# Engineering an antibody Fv against L-rhamnose 1-epimerase

The target is a bacterial L-rhamnose 1-epimerase: MKRVGSITGIKSDKIEYYKKLHAKAWPGVLKKLKECNIRNYSIYLQKIENKHYLFSYFEYTGVDFDKDMKKMAADRITKRWWKETDPTQNPLPEAASKKQVWTNMEEVFHTN

The starting Fv, numbered sequentially along each of VH and VL: VH: EVQLVQSGAEVKKPGSSVKVSCKASGGIFTHYAINWVRQAPGQGLEWMGGISVLKGTANYAQKFQGRVTITADESTSTAYMELSSLRSEDTAVYFCARLDITTTDVLDIWGQGTMVTVSS VL: QSVLTQPPSASGTPGLRVTISCSGSSSNIEDADVNWYQHLPGTAPKLLIHSDDKRASGVPDRFSGSKSGTSASLAISGLQSEDEADYYCAADFLDTDIIVFGGGTKLTVL

Computed backbone of the complex, before any changes:
Amino acid sequence: MKRVGSITGIKSDKIEYYKKLHAKAWPGVLKKLKECNIRNYSIYLQKIENKHYLFSYFEYTGVDFDKDMKKMAADRITKRWWKETDPTQNPLPEAASKKQVWTNMEEVFHTN
Amino acid sequence: EVQLVQSGAEVKKPGSSVKVSCKASGGIFTHYAINWVRQAPGQGLEWMGGISVLKGTANYAQKFQGRVTITADESTSTAYMELSSLRSEDTAVYFCARLDITTTDVLDIWGQGTMVTVSS
Amino acid sequence: QSVLTQPPSASGTPGLRVTISCSGSSSNIEDADVNWYQHLPGTAPKLLIHSDDKRASGVPDRFSGSKSGTSASLAISGLQSEDEADYYCAADFLDTDIIVFGGGTKLTVL
């Protein structure tokens, strides 16, 4: 099992739209997450100083993470979903330089 | 079950306009892109354009740009296609079709078609 | 605007297999999802195949689709008289929301 914690920024005027999208997440998106062995996916919102950030966590239970992520990235419904969510987000400098949205965080503690 | 029901047949004069309606039922209308496809006698299927109900934005095939307007009314779950400056070659059966962007994202449900005849 | 080329007609024998081609370019067939529609005159088109090779709900197993390079194919095995219809390929472009139909193939079952 692989645990993935990530952070990105979110545009303050897009927070309500982002919440609306995730309150009724698309069936095709949820199906593809499951097919790609993603479970226990949570996204948290927090204001830090004068900026807003999203923190995500998910668990990967598959055998080949890179292959499953490529399968997800090729999915038509997932691509449409990202066309709605990507414009709401503000990647951190490290992610932006790599044309990515999320910045992976180091796991410093885990218990069962 | 998702259904699309179109308005009835129309007979029009050259130079006039026609507005065809497409009422959706049985699903979540804001998940749809409603597309319009026509078939003239003896010819194949021709895509005219479509509208994303979620975004309220329409796009059109280049051939029809400037003559076609596609709109959607969420409160009535109805899409409309208006074609202006009608010519005899616009005589065709006009279909609406929907795709659901949240599931398969393909034109899988079609209306029954609306015959539009343009004659002097 | 992209062009998808289909043979204007095809024929097959009941119980046998027929294949209908759809030819394009790297800018339409490779970059788009290819869908297939059956159209009987006087009715609405019916989706047979979506996402290049996936059967739509309720479509018999004897219908199959494939895509390779700049070409796509619809195959109908165990051909039946009710399969006599017009068949259209369509390229569906995610980035632009444009759809392009092929010219159609009239299938006759002899």

All structures and binding changes described here are computational predictions, not laboratory measurements.

## 1. VH I101F

VH Ile101, in CDR-H3, rests against the target's Trp26 and Arg80. With phenylalanine here, predicted affinity rises, and the variant becomes the parent sequence. The ring keeps both partners, and its flat face probably suits the indole and guanidinium groups better than a branched chain does.

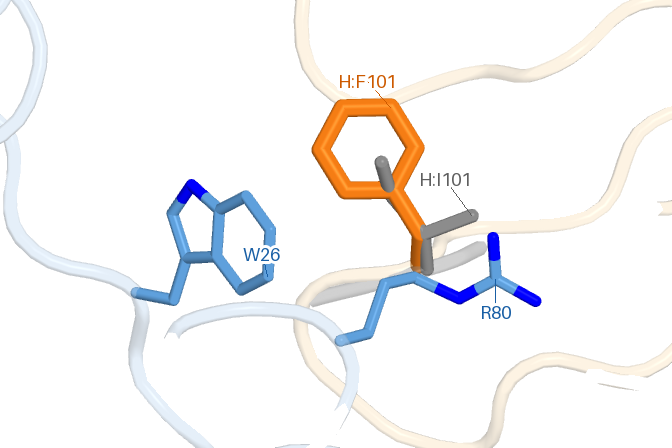
VH I101F beside Trp26 and Arg80, with the old side chain gray, the new one orange and target residues blue. Only one of the repeated predictions is pictured each time, with dashes for its possible hydrogen bonds; some don't hold up in repeat predictions, and the text doesn't count them.

## 2. VH F101V + VL L94D

Valine replaces the new ring, while aspartate replaces CDR-L3's Leu94, which lies along target Arg76, Lys79 and Arg80. Computed binding goes down sharply. No reliable pose emerges, so contacts cannot explain the result, although both edits remove nonpolar surface.

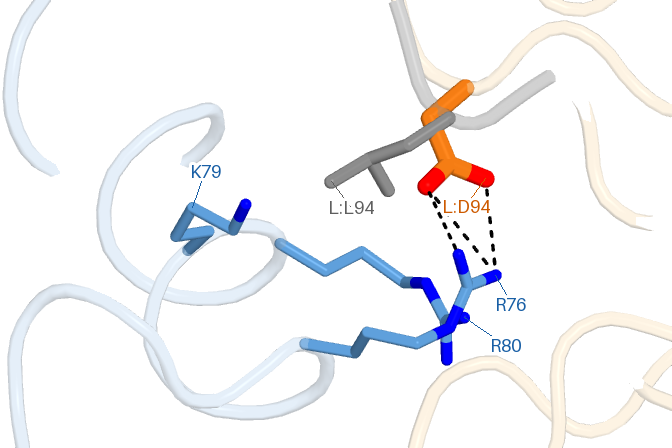
VL L94D with target Arg76, Lys79 and Arg80.

## 3. VH L99R

VH Leu99, in CDR-H3, makes no consistent target contact. Arginine here is expected to hurt. It finds no partner either, but nearby contacts shift: VH Thr102 loses its backbone hydrogen bond to target Gly28, and VH Asp105 its salt bridge to Arg76. These losses may outweigh gains elsewhere.

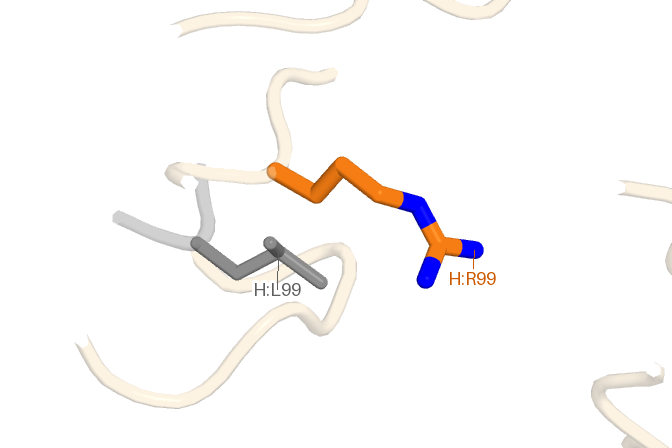
VH L99R, with no target residue close enough to draw.

## 4. VL I29F

VL Ile29, in CDR-L1, also lacks a steady target partner. Phenylalanine leaves predicted affinity essentially unchanged, and the edit is not kept. The ring does not engage the target, which probably explains the indifference.

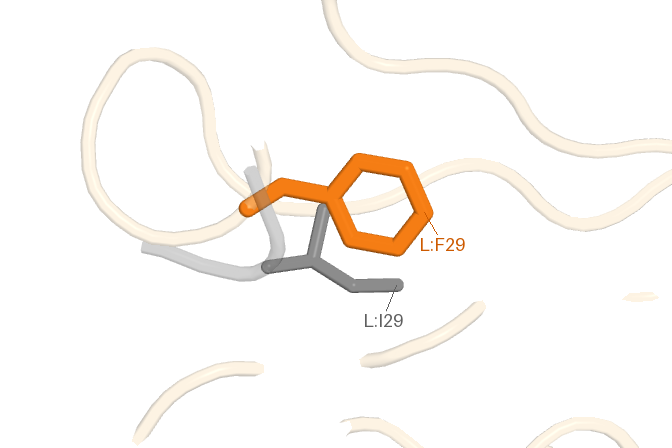
VL I29F, with no target residue near enough to show.

## 5. VH F101L

Leucine replaces the ring that meets target Trp26 and Arg80. The variant is a poorer predicted binder. VH Leu101 retains Arg80 but loses Trp26, suggesting that hydrophobicity alone is insufficient here.

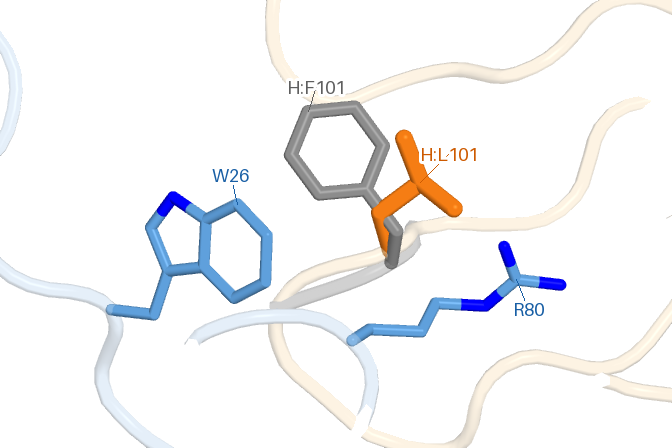
VH F101L with target Trp26 and Arg80.

## 6. VL D95P

VL Asp95, in CDR-L3, hydrogen-bonds through its backbone to target Lys83. With proline, computed binding goes down. That bond survives, while VH Asp105 loses contact with target Ile77. Stiffening the loop or removing an acid near a lysine could be responsible.

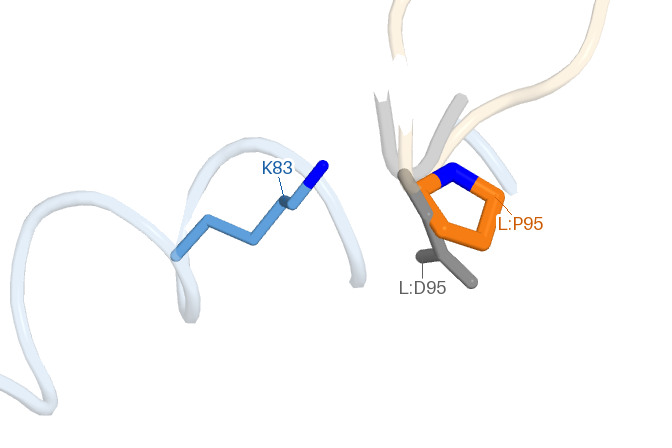
VL D95P with target Lys83.

## 7. VH F101L + VL D92Y

Leucine again replaces the ring against target Trp26 and Arg80, and tyrosine replaces VL Asp92, a CDR-L3 salt-bridge partner of Arg76. This variant is expected to be a weaker binder. VL Tyr92 offers Arg76 only a backbone hydrogen bond, VH Leu101 misses Trp26, and VL Asp97 loses its bridge to Arg80. Either edit may contribute.

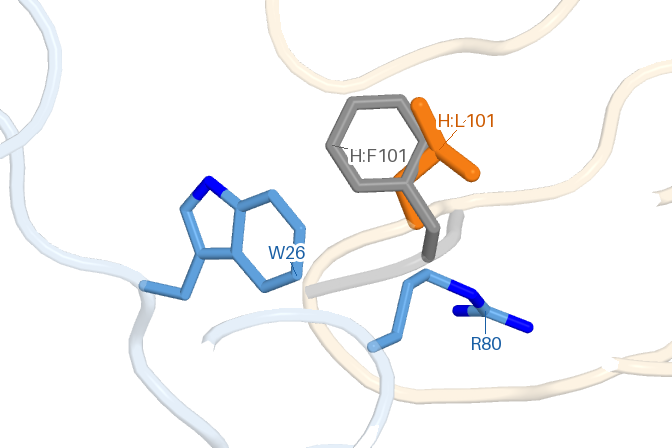
VH F101L, one of the paired edits, with target Trp26 and Arg80.

## 8. VH D105Q

VH Asp105, in CDR-H3, touches target Ile77 and forms salt bridges with Arg76 and Arg80. Predicted affinity falls with glutamine. The neutral amide hydrogen-bonds to Arg80 but forms neither bridge, and the loop's backbone bond to Gly28 disappears. Negative charge appears to help seat CDR-H3 against this basic helix.

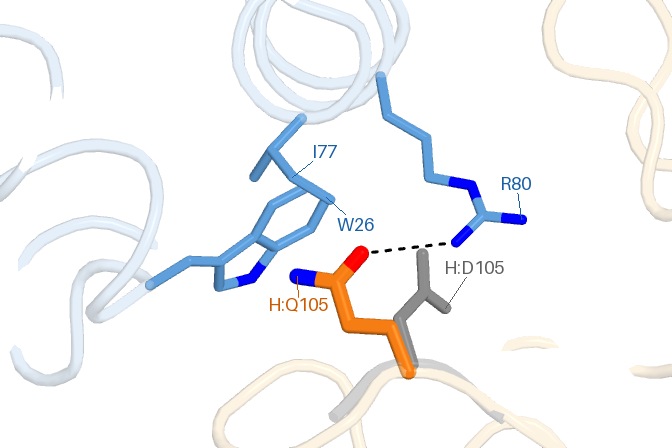
VH D105Q with target Trp26, Ile77 and Arg80, the old binder superimposed on the new pose.

## 9. VH T102A + VL F93Y

VH Thr102 touches target Trp26 and bonds backbone to backbone with Gly28, while VL Phe93, in CDR-L3, only grazes Arg76. The pair is expected to help, and both edits enter the parent sequence.

VH Ala102 preserves both interactions, and VL Tyr93 has no lasting contact. Elsewhere, VH His31 gains contact with target Trp26 and a hydrogen bond to the Lys24 backbone, and VH Leu54 reaches Lys20. The Fv may settle differently, but neither edit can be credited alone.

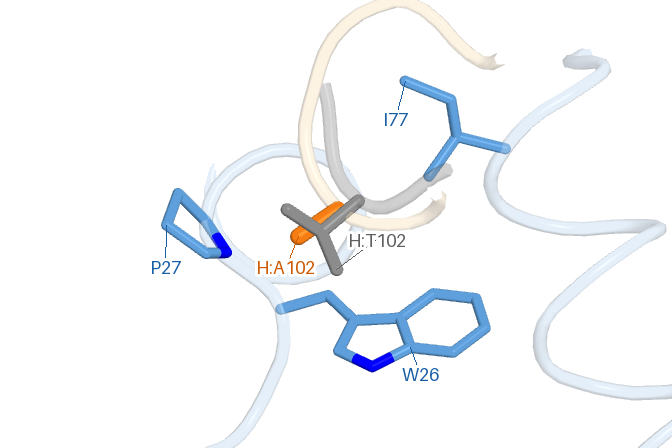
VH T102A with target Trp26, Pro27 and Ile77.

## 10. VH H31E + VH T103F

VH His31, in CDR-H1, now engages target Lys24 and Trp26, whereas VH Thr103, in CDR-H3, merely brushes Ile77. Replacing them gives a much poorer predicted binder. Glutamate keeps neither histidine contact, and phenylalanine still scarcely reaches Ile77. CDR-H2 also loses contacts with target Tyr17 and Leu21. Losing histidine is a plausible cause, though the edits are not separated.

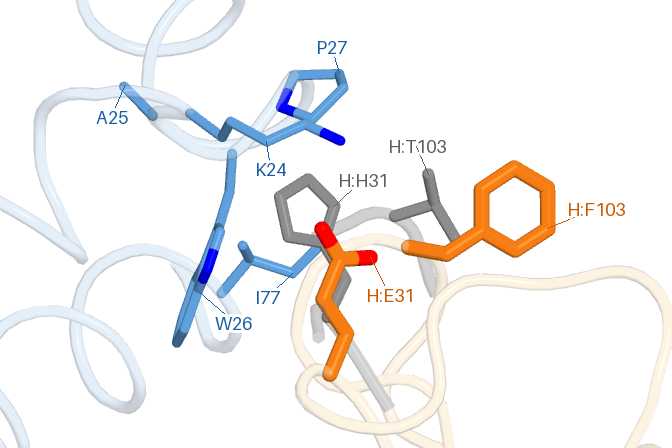
VH H31E + VH T103F with target Lys24, Ala25, Trp26, Pro27 and Ile77.

## 11. VL D97Y

VL Asp97, in CDR-L3, pairs its charge with target Arg80 and Lys83. Tyrosine is expected to hurt. It leans on Arg80 and hydrogen-bonds to Glu84, but gives up both salt bridges, and VL Leu94 and Asp95 lose their backbone bonds to Lys83. An acid seems to hold this loop in place better.

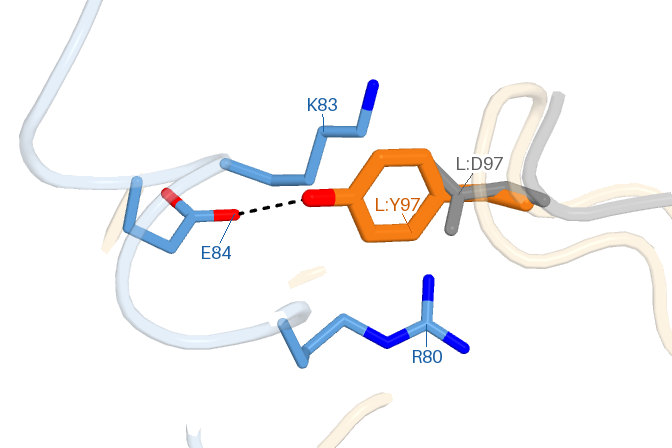
VL D97Y with target Arg80, Lys83 and Glu84.

## 12. VH D105H + VL D92W

Both aspartates form salt bridges with target Arg76, and VH Asp105 also bridges to Arg80. With histidine and tryptophan, predicted affinity falls steeply. VH His105 only skims Arg76 and Ile77, and VL Trp92 finds no stable partner. Lost charge pairing is the likely cause, perhaps compounded by bulk.

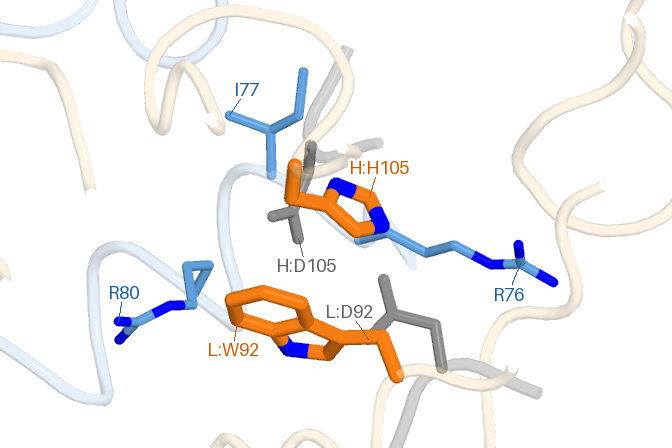
VH D105H + VL D92W with target Arg76, Ile77 and Arg80.

## 13. VH L54Y

VH Leu54, in CDR-H2, nestles against Tyr17, Lys20 and Leu21 on a target helix. The tyrosine variant is expected to be a weaker binder. Its ring keeps Tyr17 and its hydroxyl can bond to Glu84, but it leaves Lys20 and Leu21, and VH His31 loses its contacts. The smaller leucine probably fits this patch better.

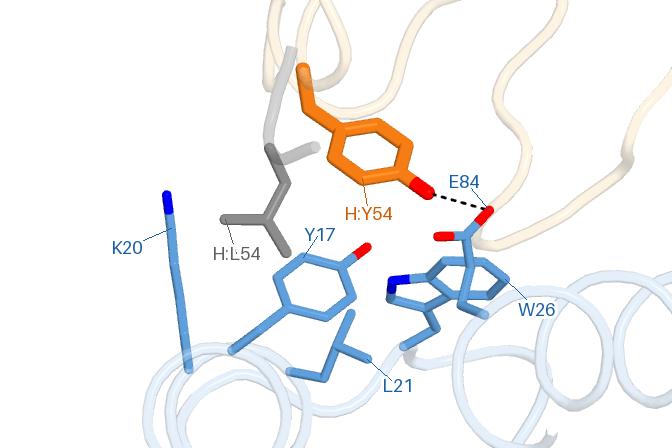
VH L54Y with target Tyr17, Lys20, Leu21, Trp26 and Glu84.

## 14. VH F101I

This edit restores the original isoleucine where phenylalanine meets target Trp26 and Arg80. Computed binding goes down greatly. Isoleucine still touches both, although VH Lys55 loses target Tyr17 and VL Asp97 loses its bridge to Lys83. These changes do not readily explain so large a drop, but the direction agrees with variants 1 and 5.

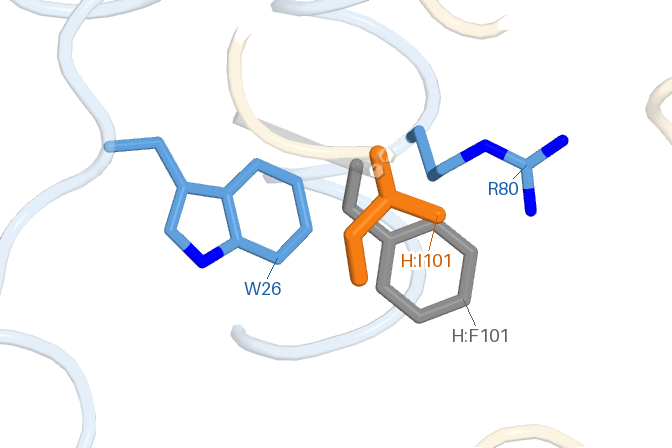
VH F101I with target Trp26 and Arg80.

## 15. VH S52N + VH L99R

Neither VH Ser52, in CDR-H2, nor VH Leu99 has a consistent target contact. With asparagine and arginine together, predicted affinity rises, and both edits are kept.

VH Asn52 just reaches target Glu84, while VH Arg99 lies near the like charges of Arg76 and Arg80. VH Thr104 gains a backbone bond to Arg76, and VH Asp105 settles against Arg80 while losing its Arg76 bridge. The contacts offer no clear explanation. Because L99R alone is expected to hurt in variant 3, the difference may come from Asn52 or from the edits kept in variant 9.

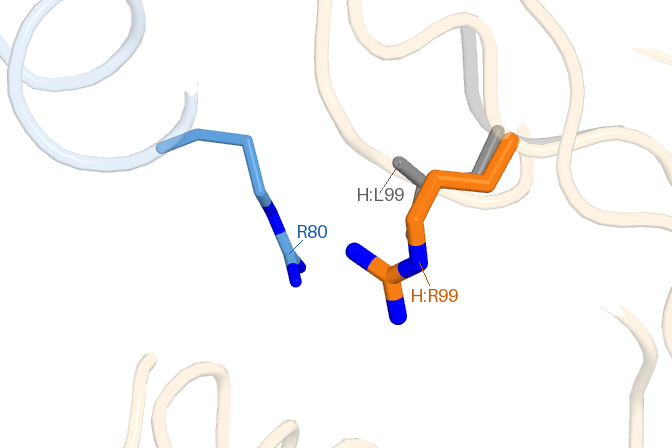
VH L99R with target Arg80.

## What the target wants from a binder

Variant 15 is the best overall and a far better predicted binder than the start. It carries VH S52N + L99R + I101F + T102A and VL F93Y.

Its sequence: VH: EVQLVQSGAEVKKPGSSVKVSCKASGGIFTHYAINWVRQAPGQGLEWMGGINVLKGTANYAQKFQGRVTITADESTSTAYMELSSLRSEDTAVYFCARRDFATTDVLDIWGQGTMVTVSS VL: QSVLTQPPSASGTPGLRVTISCSGSSSNIEDADVNWYQHLPGTAPKLLIHSDDKRASGVPDRFSGSKSGTSASLAISGLQSEDEADYYCAADYLDTDIIVFGGGTKLTVL

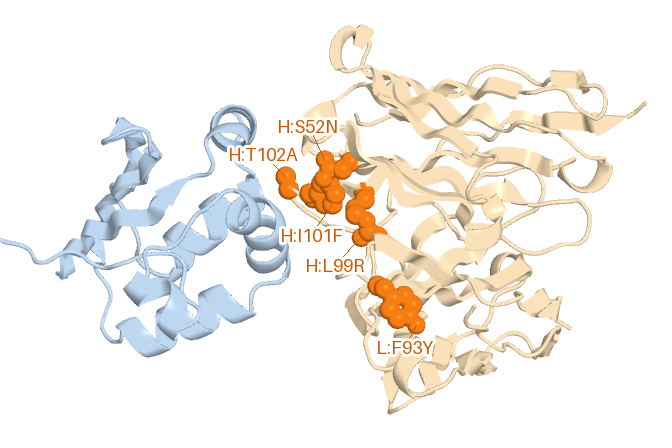
The final complex, with the target pale blue, the binder pale orange and side chains that differ from the start as orange spheres.

The predictions favor an aromatic ring at VH 101, against target Trp26 and Arg80, over leucine or isoleucine. Alanine suffices at VH 102, where the backbone bonds to Gly28. They also favor leucine over tyrosine at VH 54 and, less certainly, histidine at VH 31, beside target Lys24 and Trp26.

Opposite the basic helix bearing Arg76, Arg80 and Lys83, the predictions favor acids, most clearly at VH 105 and VL 97. The best design also retains VL Asp33, Asp92, Leu94 and Asp95, along with VH Lys55, which pairs with target Glu84. The changes to avoid are neutral or aromatic replacements for the salt-bridging acids and proline at VL 95. Arginine at VH 99 is favored only in the company of the other retained edits.